Mutating a nanobody against a dinitrogenase iron-molybdenum cofactor biosynthesis domain-containing protein

Target, from Actinomycetes: MIAGDTPVLVHNCGEEEVRDAIQSAYPERNVRTGGDVRRPDGTQWTDHDVYDDDFVCEVACGGGKGKVAQMEERILPSAGGRRVAIYGPNLKGSVVKGIENLGVPVFRDMDDLITWVGPKP

Starting nanobody, numbered sequentially like the target: QVQLQESGGGLVQAGGSLRLSCAASGTISDIAMAGWYRQAPGKERELVAGIFSSGKTNYADSVKSRFTISRDNAKNTVYLQMNSLKPEDTAVYYCAALGYSSGGSFYWGQGTQVTVSS

Here is the predicted structure of the unmutated complex.
Amino acid sequence: MIAGDTPVLVHNCGEEEVRDAIQSAYPERNVRTGGDVRRPDGTQWTDHDVYDDDFVCEVACGGGKGKVAQMEERILPSAGGRRVAIYGPNLKGSVVKGIENLGVPVFRDMDDLITWVGPKP
Amino acid sequence: QVQLQESGGGLVQAGGSLRLSCAASGTISDIAMAGWYRQAPGKERELVAGIFSSGKTNYADSVKSRFTISRDNAKNTVYLQMNSLKPEDTAVYYCAALGYSSGGSFYWGQGTQVTVSS
């Protein structure tokens, strides 16, 4: 769901909305969505939700089923050593703990995520 | 904070073995994930092997069964045992670690060159 669908929602949770918010806060960055990542043999490995050359941020709109495994097995290995976070306003507490146990910060608030991203290094 | 120092790189013939070491200053128990990345000239840096504090490991498909990552908490050291080396394993190998309090940012070593001649 792209941002702005209904004025009464607290937040629209989507890759485009997150990307747009970060890009608006830091015009000097080149924030992208839907980044296809391939293994050296050319097969698809994973997608990155919101990213640039400094960070990768996964976006989770639900309770986070499967996100701990996704982070551990695909996102962290494919991030190329960039800073990694997950934004998920509705993540279940058990998922938050699982992600934090991987060394990855969890953000439920867009302003906190934007602060974490920061200006281009 | 954590500082990482790699050692064990060098020149080896194809089919040979090397063992890379990564010594961490600070406590290894603050590290959620440690791993080895490599970068060949003109190529992007890629994960070779990772090890989480749980002991779970992850390997690039190209090195599975040939490379083994391990950690020794008493020595604050992470190892990469590289067997059956091939010329395509030639790269600068970097130790990297992700800490519980690093806010999602990796600590990096300076890299060690591994060259595999045919």

All structures and outcomes here are computed predictions, and none has been checked by experiment.

1. The first candidate carries Asn58→His in the binder's CDR2, where the asparagine rests against target Pro77. With this mutation in place, the binder is predicted to outbind the starting design, and it becomes the incumbent. His58 keeps the proline contact, and the binder's Arg45 gains a hydrogen bond to the backbone of target Gly80. The flat imidazole may offer the proline ring a better surface than an amide does.

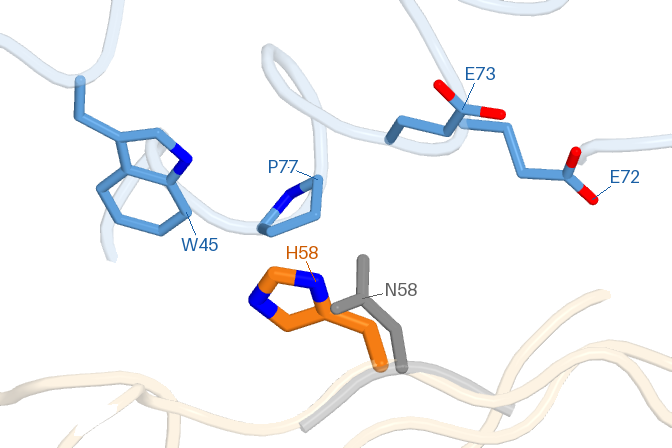
Asn58→His near target Trp45, Glu72, Glu73 and Pro77, with the old side chain gray, the new one orange and target residues blue. Each close-up shows one of several predicted models, with close polar atoms joined by dashes; the discussion ignores those that don't recur across predictions.

2. Lys56→Val replaces a CDR2 lysine that lies against target Glu72 and forms salt bridges with both Glu72 and Glu73. Predicted affinity falls far below the incumbent's. No reliable binding pose emerges, plausibly because a short, uncharged valine cannot compensate the two carboxylates.

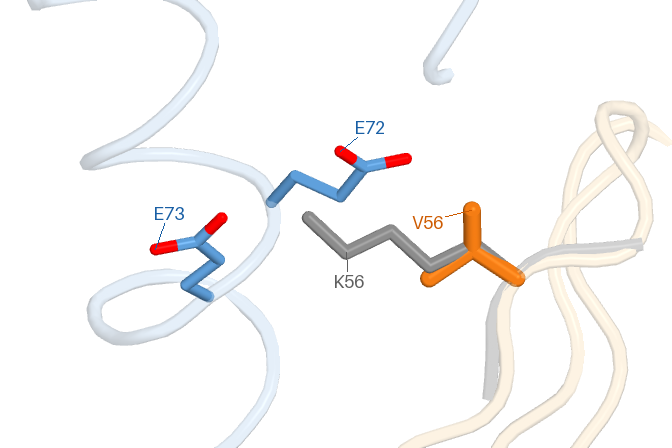
Lys56→Val overlaid on the earlier pose, with target Glu72 and Glu73.

3. Ala32→Leu alters CDR1, where the alanine's methyl group touches target Leu102. This candidate is expected to bind much more weakly than the incumbent. Its position on the target is uncertain. Two leucines make a reasonable hydrophobic pair, but there may be too little room here for the larger side chain.

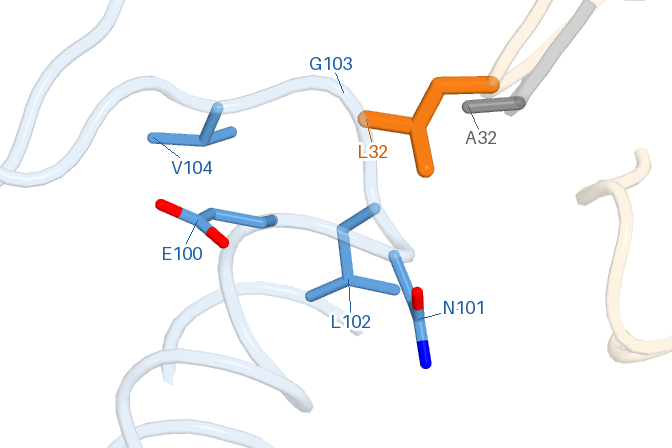
Ala32→Leu overlaid on the earlier pose, with target residues Glu100 to Val104.

4. Ala32→Tyr puts an aromatic ring at the same contact with target Leu102. With tyrosine in place, the modelled binder falls far short of the incumbent. Again there is no dependable pose, consistent with a space that fits little more than a methyl group.

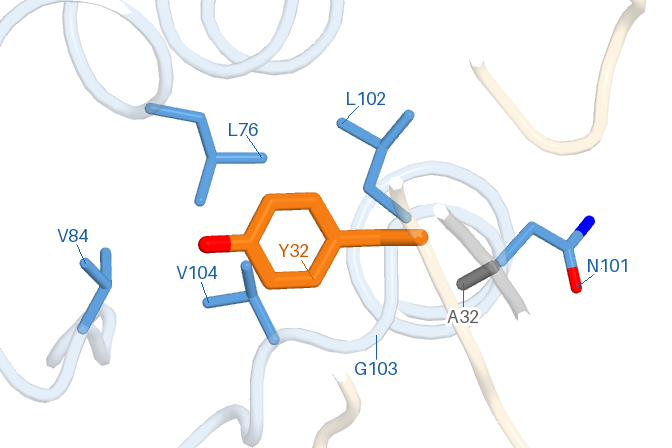
Ala32→Tyr overlaid on the earlier pose, with target Leu76, Val84 and Asn101 to Val104.

5. Ser53→Phe changes a CDR2 serine that only grazes target Asn101. Computed affinity is greatly diminished relative to the incumbent. The complex has no well-defined arrangement, which suggests that a lightly contacting residue need not have free space beside it for a phenyl ring.

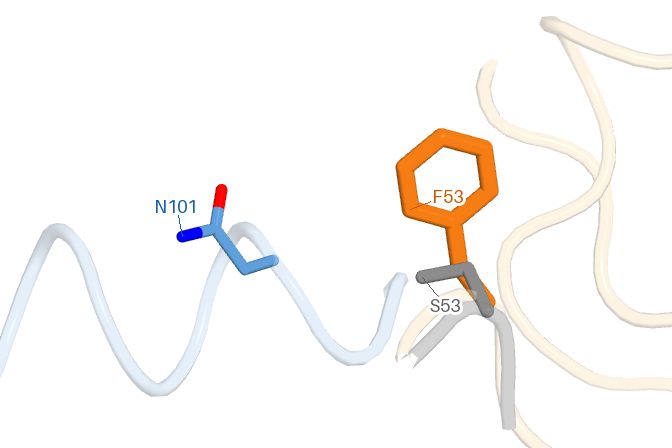
Ser53→Phe overlaid on the earlier pose, with target Asn101.

6. Ala32→Gln gives the CDR1 neighbour of target Leu102 a flexible, polar side chain. This binder is predicted to bind far more weakly than the incumbent. Gln32 touches target Asn101, Leu102 and Gly103, and binder Gly104 gains a backbone hydrogen bond with target Gly103, but the bond from binder Arg45 to target Gly80 disappears. Aliphatic, aromatic and polar replacements all fare badly at position 32, so size is the likely common cause.

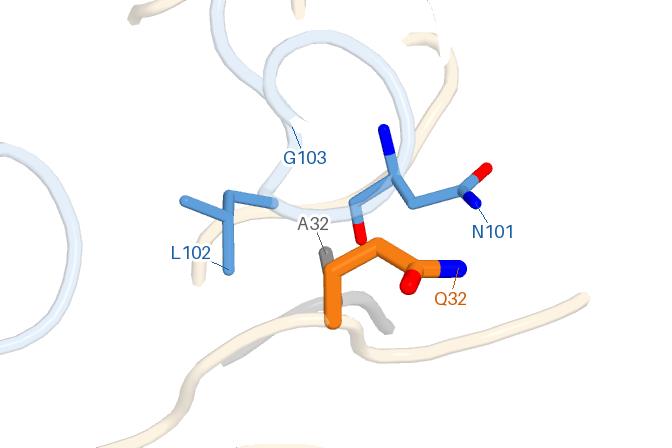
Ala32→Gln with target Asn101, Leu102 and Gly103.

7. Tyr100→Lys exchanges a CDR3 ring that leans on target Asn101 for a positively charged chain. With lysine in place, the binder appears in the prediction to outbind the incumbent, and it takes over, carrying both His58 and Lys100. The Asn101 contact persists, and two hydrogen bonds form elsewhere: binder Ser54 to target Glu72, and binder Gly104 to target Gly103 through their backbones. The slimmer side chain may let the loops settle more closely. Target Glu100 is nearby and could favor a positive charge, although no salt bridge is seen.

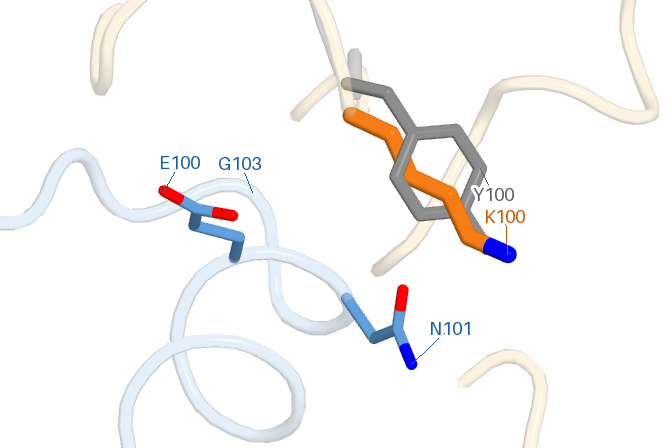
Tyr100→Lys with target Glu100, Asn101 and Gly103.

8. Lys56→Thr places a small polar residue at the CDR2 position that pairs with target Glu72 and Glu73. Predicted affinity is diminished relative to the incumbent. Thr56 makes only marginal contact with Glu72 and both salt bridges are gone, while binder Ser105 now rests on target Arg83. Taken with the valine result, this suggests that the position needs the reach and charge of lysine.

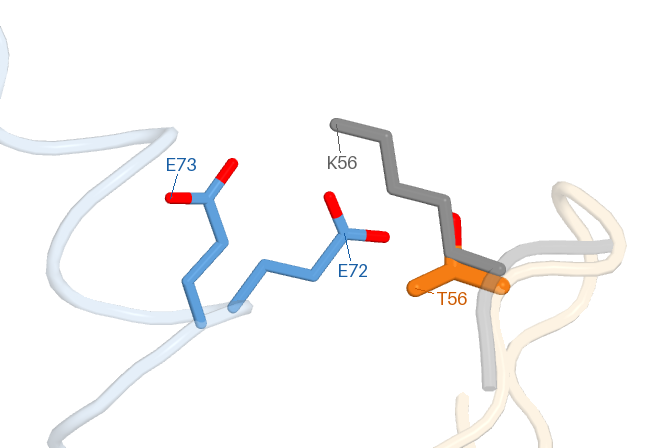
Lys56→Thr with target Glu72 and Glu73.

9. Gly103→Tyr adds a side chain to a CDR3 glycine whose backbone is hydrogen-bonded to target Trp116. This candidate is expected to bind about as strongly as the incumbent, which stays in place. Tyr103 preserves the hydrogen bond and lies against target Pro105, Phe107 and Trp116. There is evidently room for a ring, but the added packing may be offset by the loss of glycine's backbone freedom.

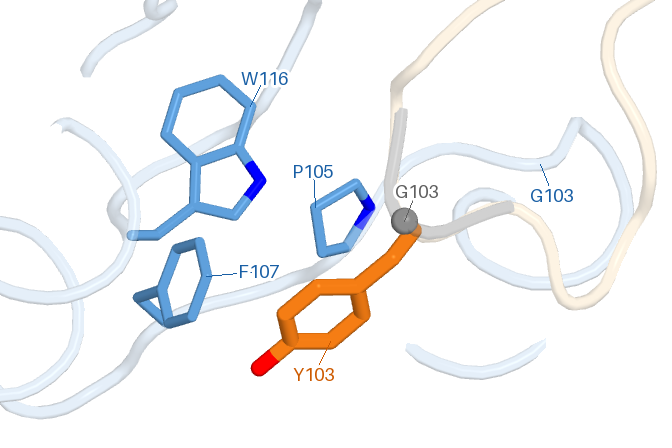
Binder Gly103→Tyr with target Gly103, Pro105, Phe107 and Trp116.

10. Ser54→Tyr replaces the CDR2 serine that donates a hydrogen bond to target Glu72. With this mutation, the modelled binder greatly underperforms the incumbent. The pose shifts, and Tyr54 finds no lasting contact with the target. Tyrosine also has a hydroxyl group, but probably holds it too far from the backbone to make the same bond.

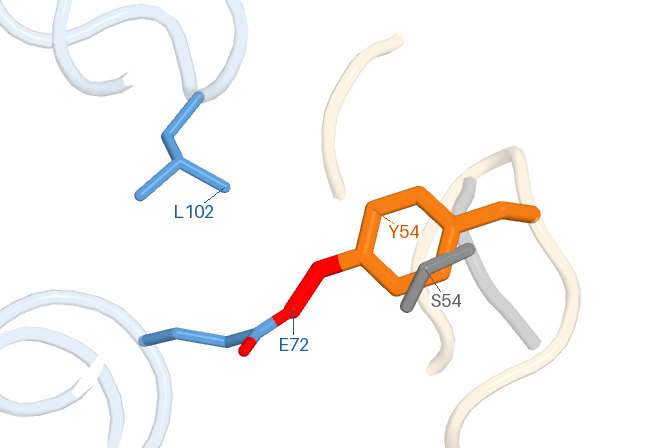
Ser54→Tyr with target Glu72 and Leu102.

11. Asp30→Ile changes a CDR1 residue that has no persistent contact with the target. Computed affinity drops far below the incumbent's. Ile30 makes no persistent contact either, so the contacts do not explain the result. An effect on the shape of the loop is one possibility.

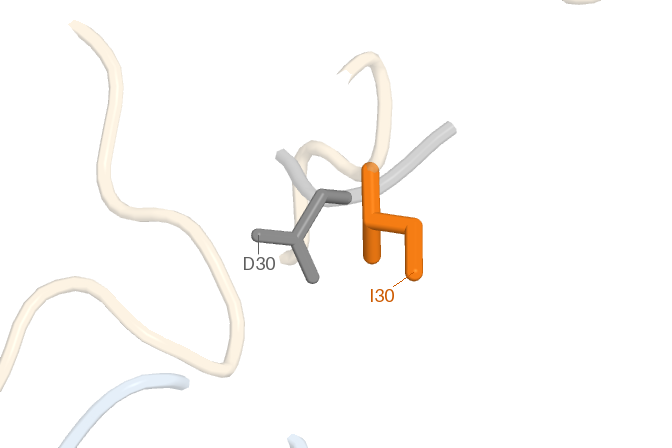
Asp30→Ile, with no target residue close enough to be drawn.

12. Phe52→Leu alters the CDR2 residue that spans target Glu72, Leu76 and Leu102. This binder is predicted to bind more weakly than the incumbent. Leu52 retains only the Glu72 contact, and the binder's framework Tyr37 loses touch with target Gly81. Although leucine is hydrophobic, it seems too small to cover the two target leucines as the phenyl ring does.

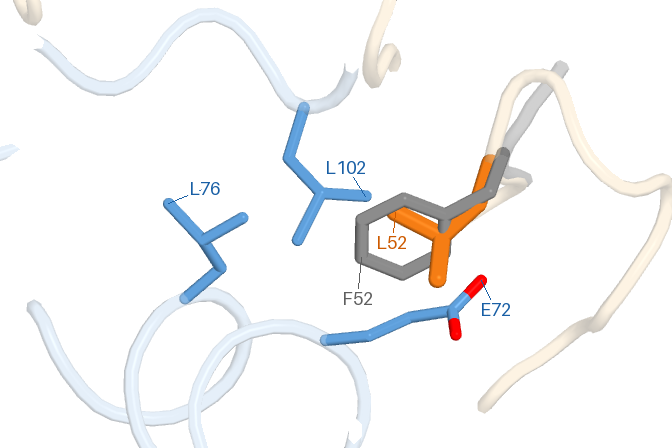
Phe52→Leu with target Glu72, Leu76 and Leu102.

13. Ser105→Gly removes a CDR3 side chain that just brushes target Arg83. With glycine in place, the modelled binder is much weaker than the incumbent. No credible pose is found, and so slight a contact hardly accounts for that. A third consecutive glycine may leave the loop too flexible to hold its binding shape.

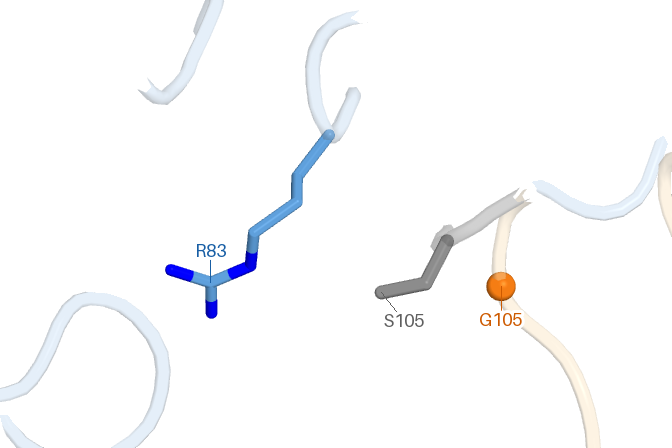
Ser105→Gly overlaid on the earlier pose, with target Arg83.

14. Phe106→Gln replaces the CDR3 ring that covers target Gly81. Predicted affinity is sharply reduced from the incumbent's. The binder cannot be placed with confidence. A glycine leaves its backbone open to a flat aromatic face, and a flexible amide is probably a poor substitute for that face.

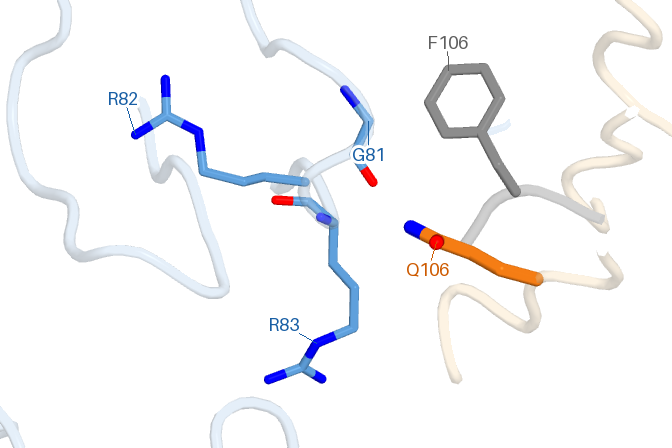
Phe106→Gln with target Gly81, Arg82 and Arg83.

15. Gly104→Thr changes the CDR3 glycine that makes backbone hydrogen bonds with target Val84 and Gly103. This candidate is expected to bind far more weakly than the incumbent. It yields no trustworthy pose. Pairing between backbones demands a close approach, which a side chain could obstruct.

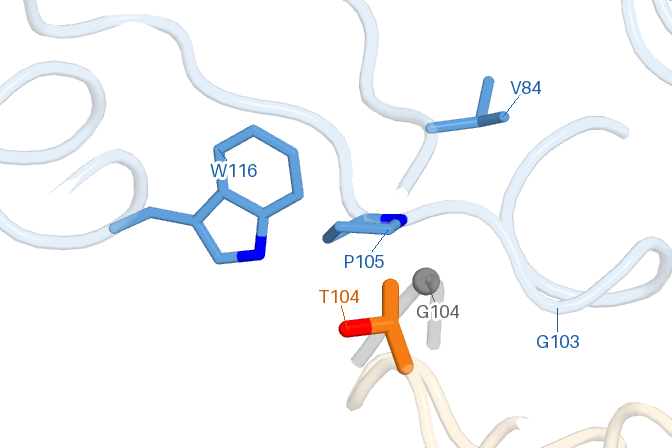
Gly104→Thr overlaid on the earlier pose, with target Val84, Gly103, Pro105 and Trp116.

16. Gly104→Met puts a longer, unbranched side chain on the same glycine, next to target Val84 and Gly103. With methionine in place, the binder is predicted to fall well behind the incumbent. Its pose is also unresolved. Since two quite different side chains fare alike, the position probably lacks room for either, or needs a backbone conformation that suits glycine.

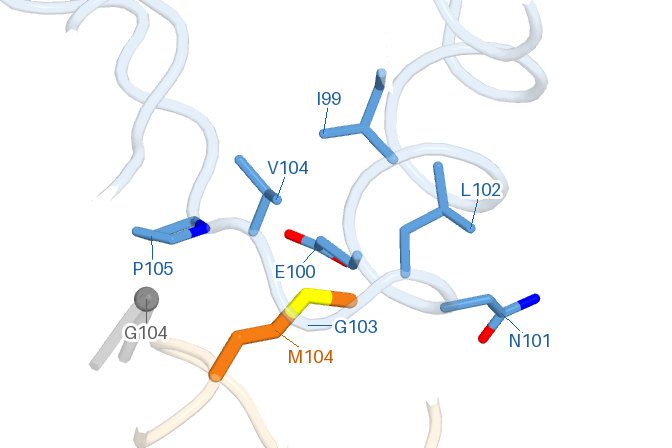
Gly104→Met overlaid on the earlier pose, with target residues Ile99 to Pro105.

The best design overall is candidate 7, which combines Asn58→His and Tyr100→Lys. Its interface is modelled with confidence, and it is predicted to bind far more strongly than the starting nanobody.

Final sequence: QVQLQESGGGLVQAGGSLRLSCAASGTISDIAMAGWYRQAPGKERELVAGIFSSGKTHYADSVKSRFTISRDNAKNTVYLQMNSLKPEDTAVYYCAALGKSSGGSFYWGQGTQVTVSS

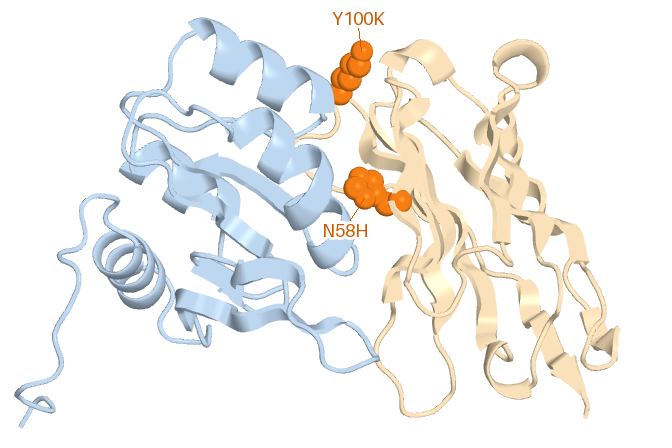
The final complex, with the target pale blue, the binder pale orange and the side chains that differ from the start as orange spheres.

Against this target, the predictions favor a close fit with large and small side chains in specific places. Target Glu72 and Glu73 are best met by a long, positive residue at binder position 56, supported by a short hydrogen-bond donor at 54. Target Leu76 and Leu102 suit an aromatic ring at binder position 52, and target Gly81 suits another at 106. Histidine is preferred to asparagine at binder position 58, against target Pro77, and lysine to tyrosine at 100, against target Asn101.

The predictions also favor keeping the binder's Ala32 and Ser53 small and its Gly104 free of a side chain, so that CDR3 can pair with the target backbone. Binder Tyr37, Leu47, Leu98 and Trp108 add packing, and Asp61 forms a salt bridge with target Arg39, though none of these is varied here. The changes to avoid are added bulk at the tight positions, loss of the charge at 56 and loss of either phenylalanine ring. Binder Asp30 and Ser105 are best retained despite their scant contact, and extra contacts alone, such as those of tyrosine at binder position 103, need not improve predicted affinity.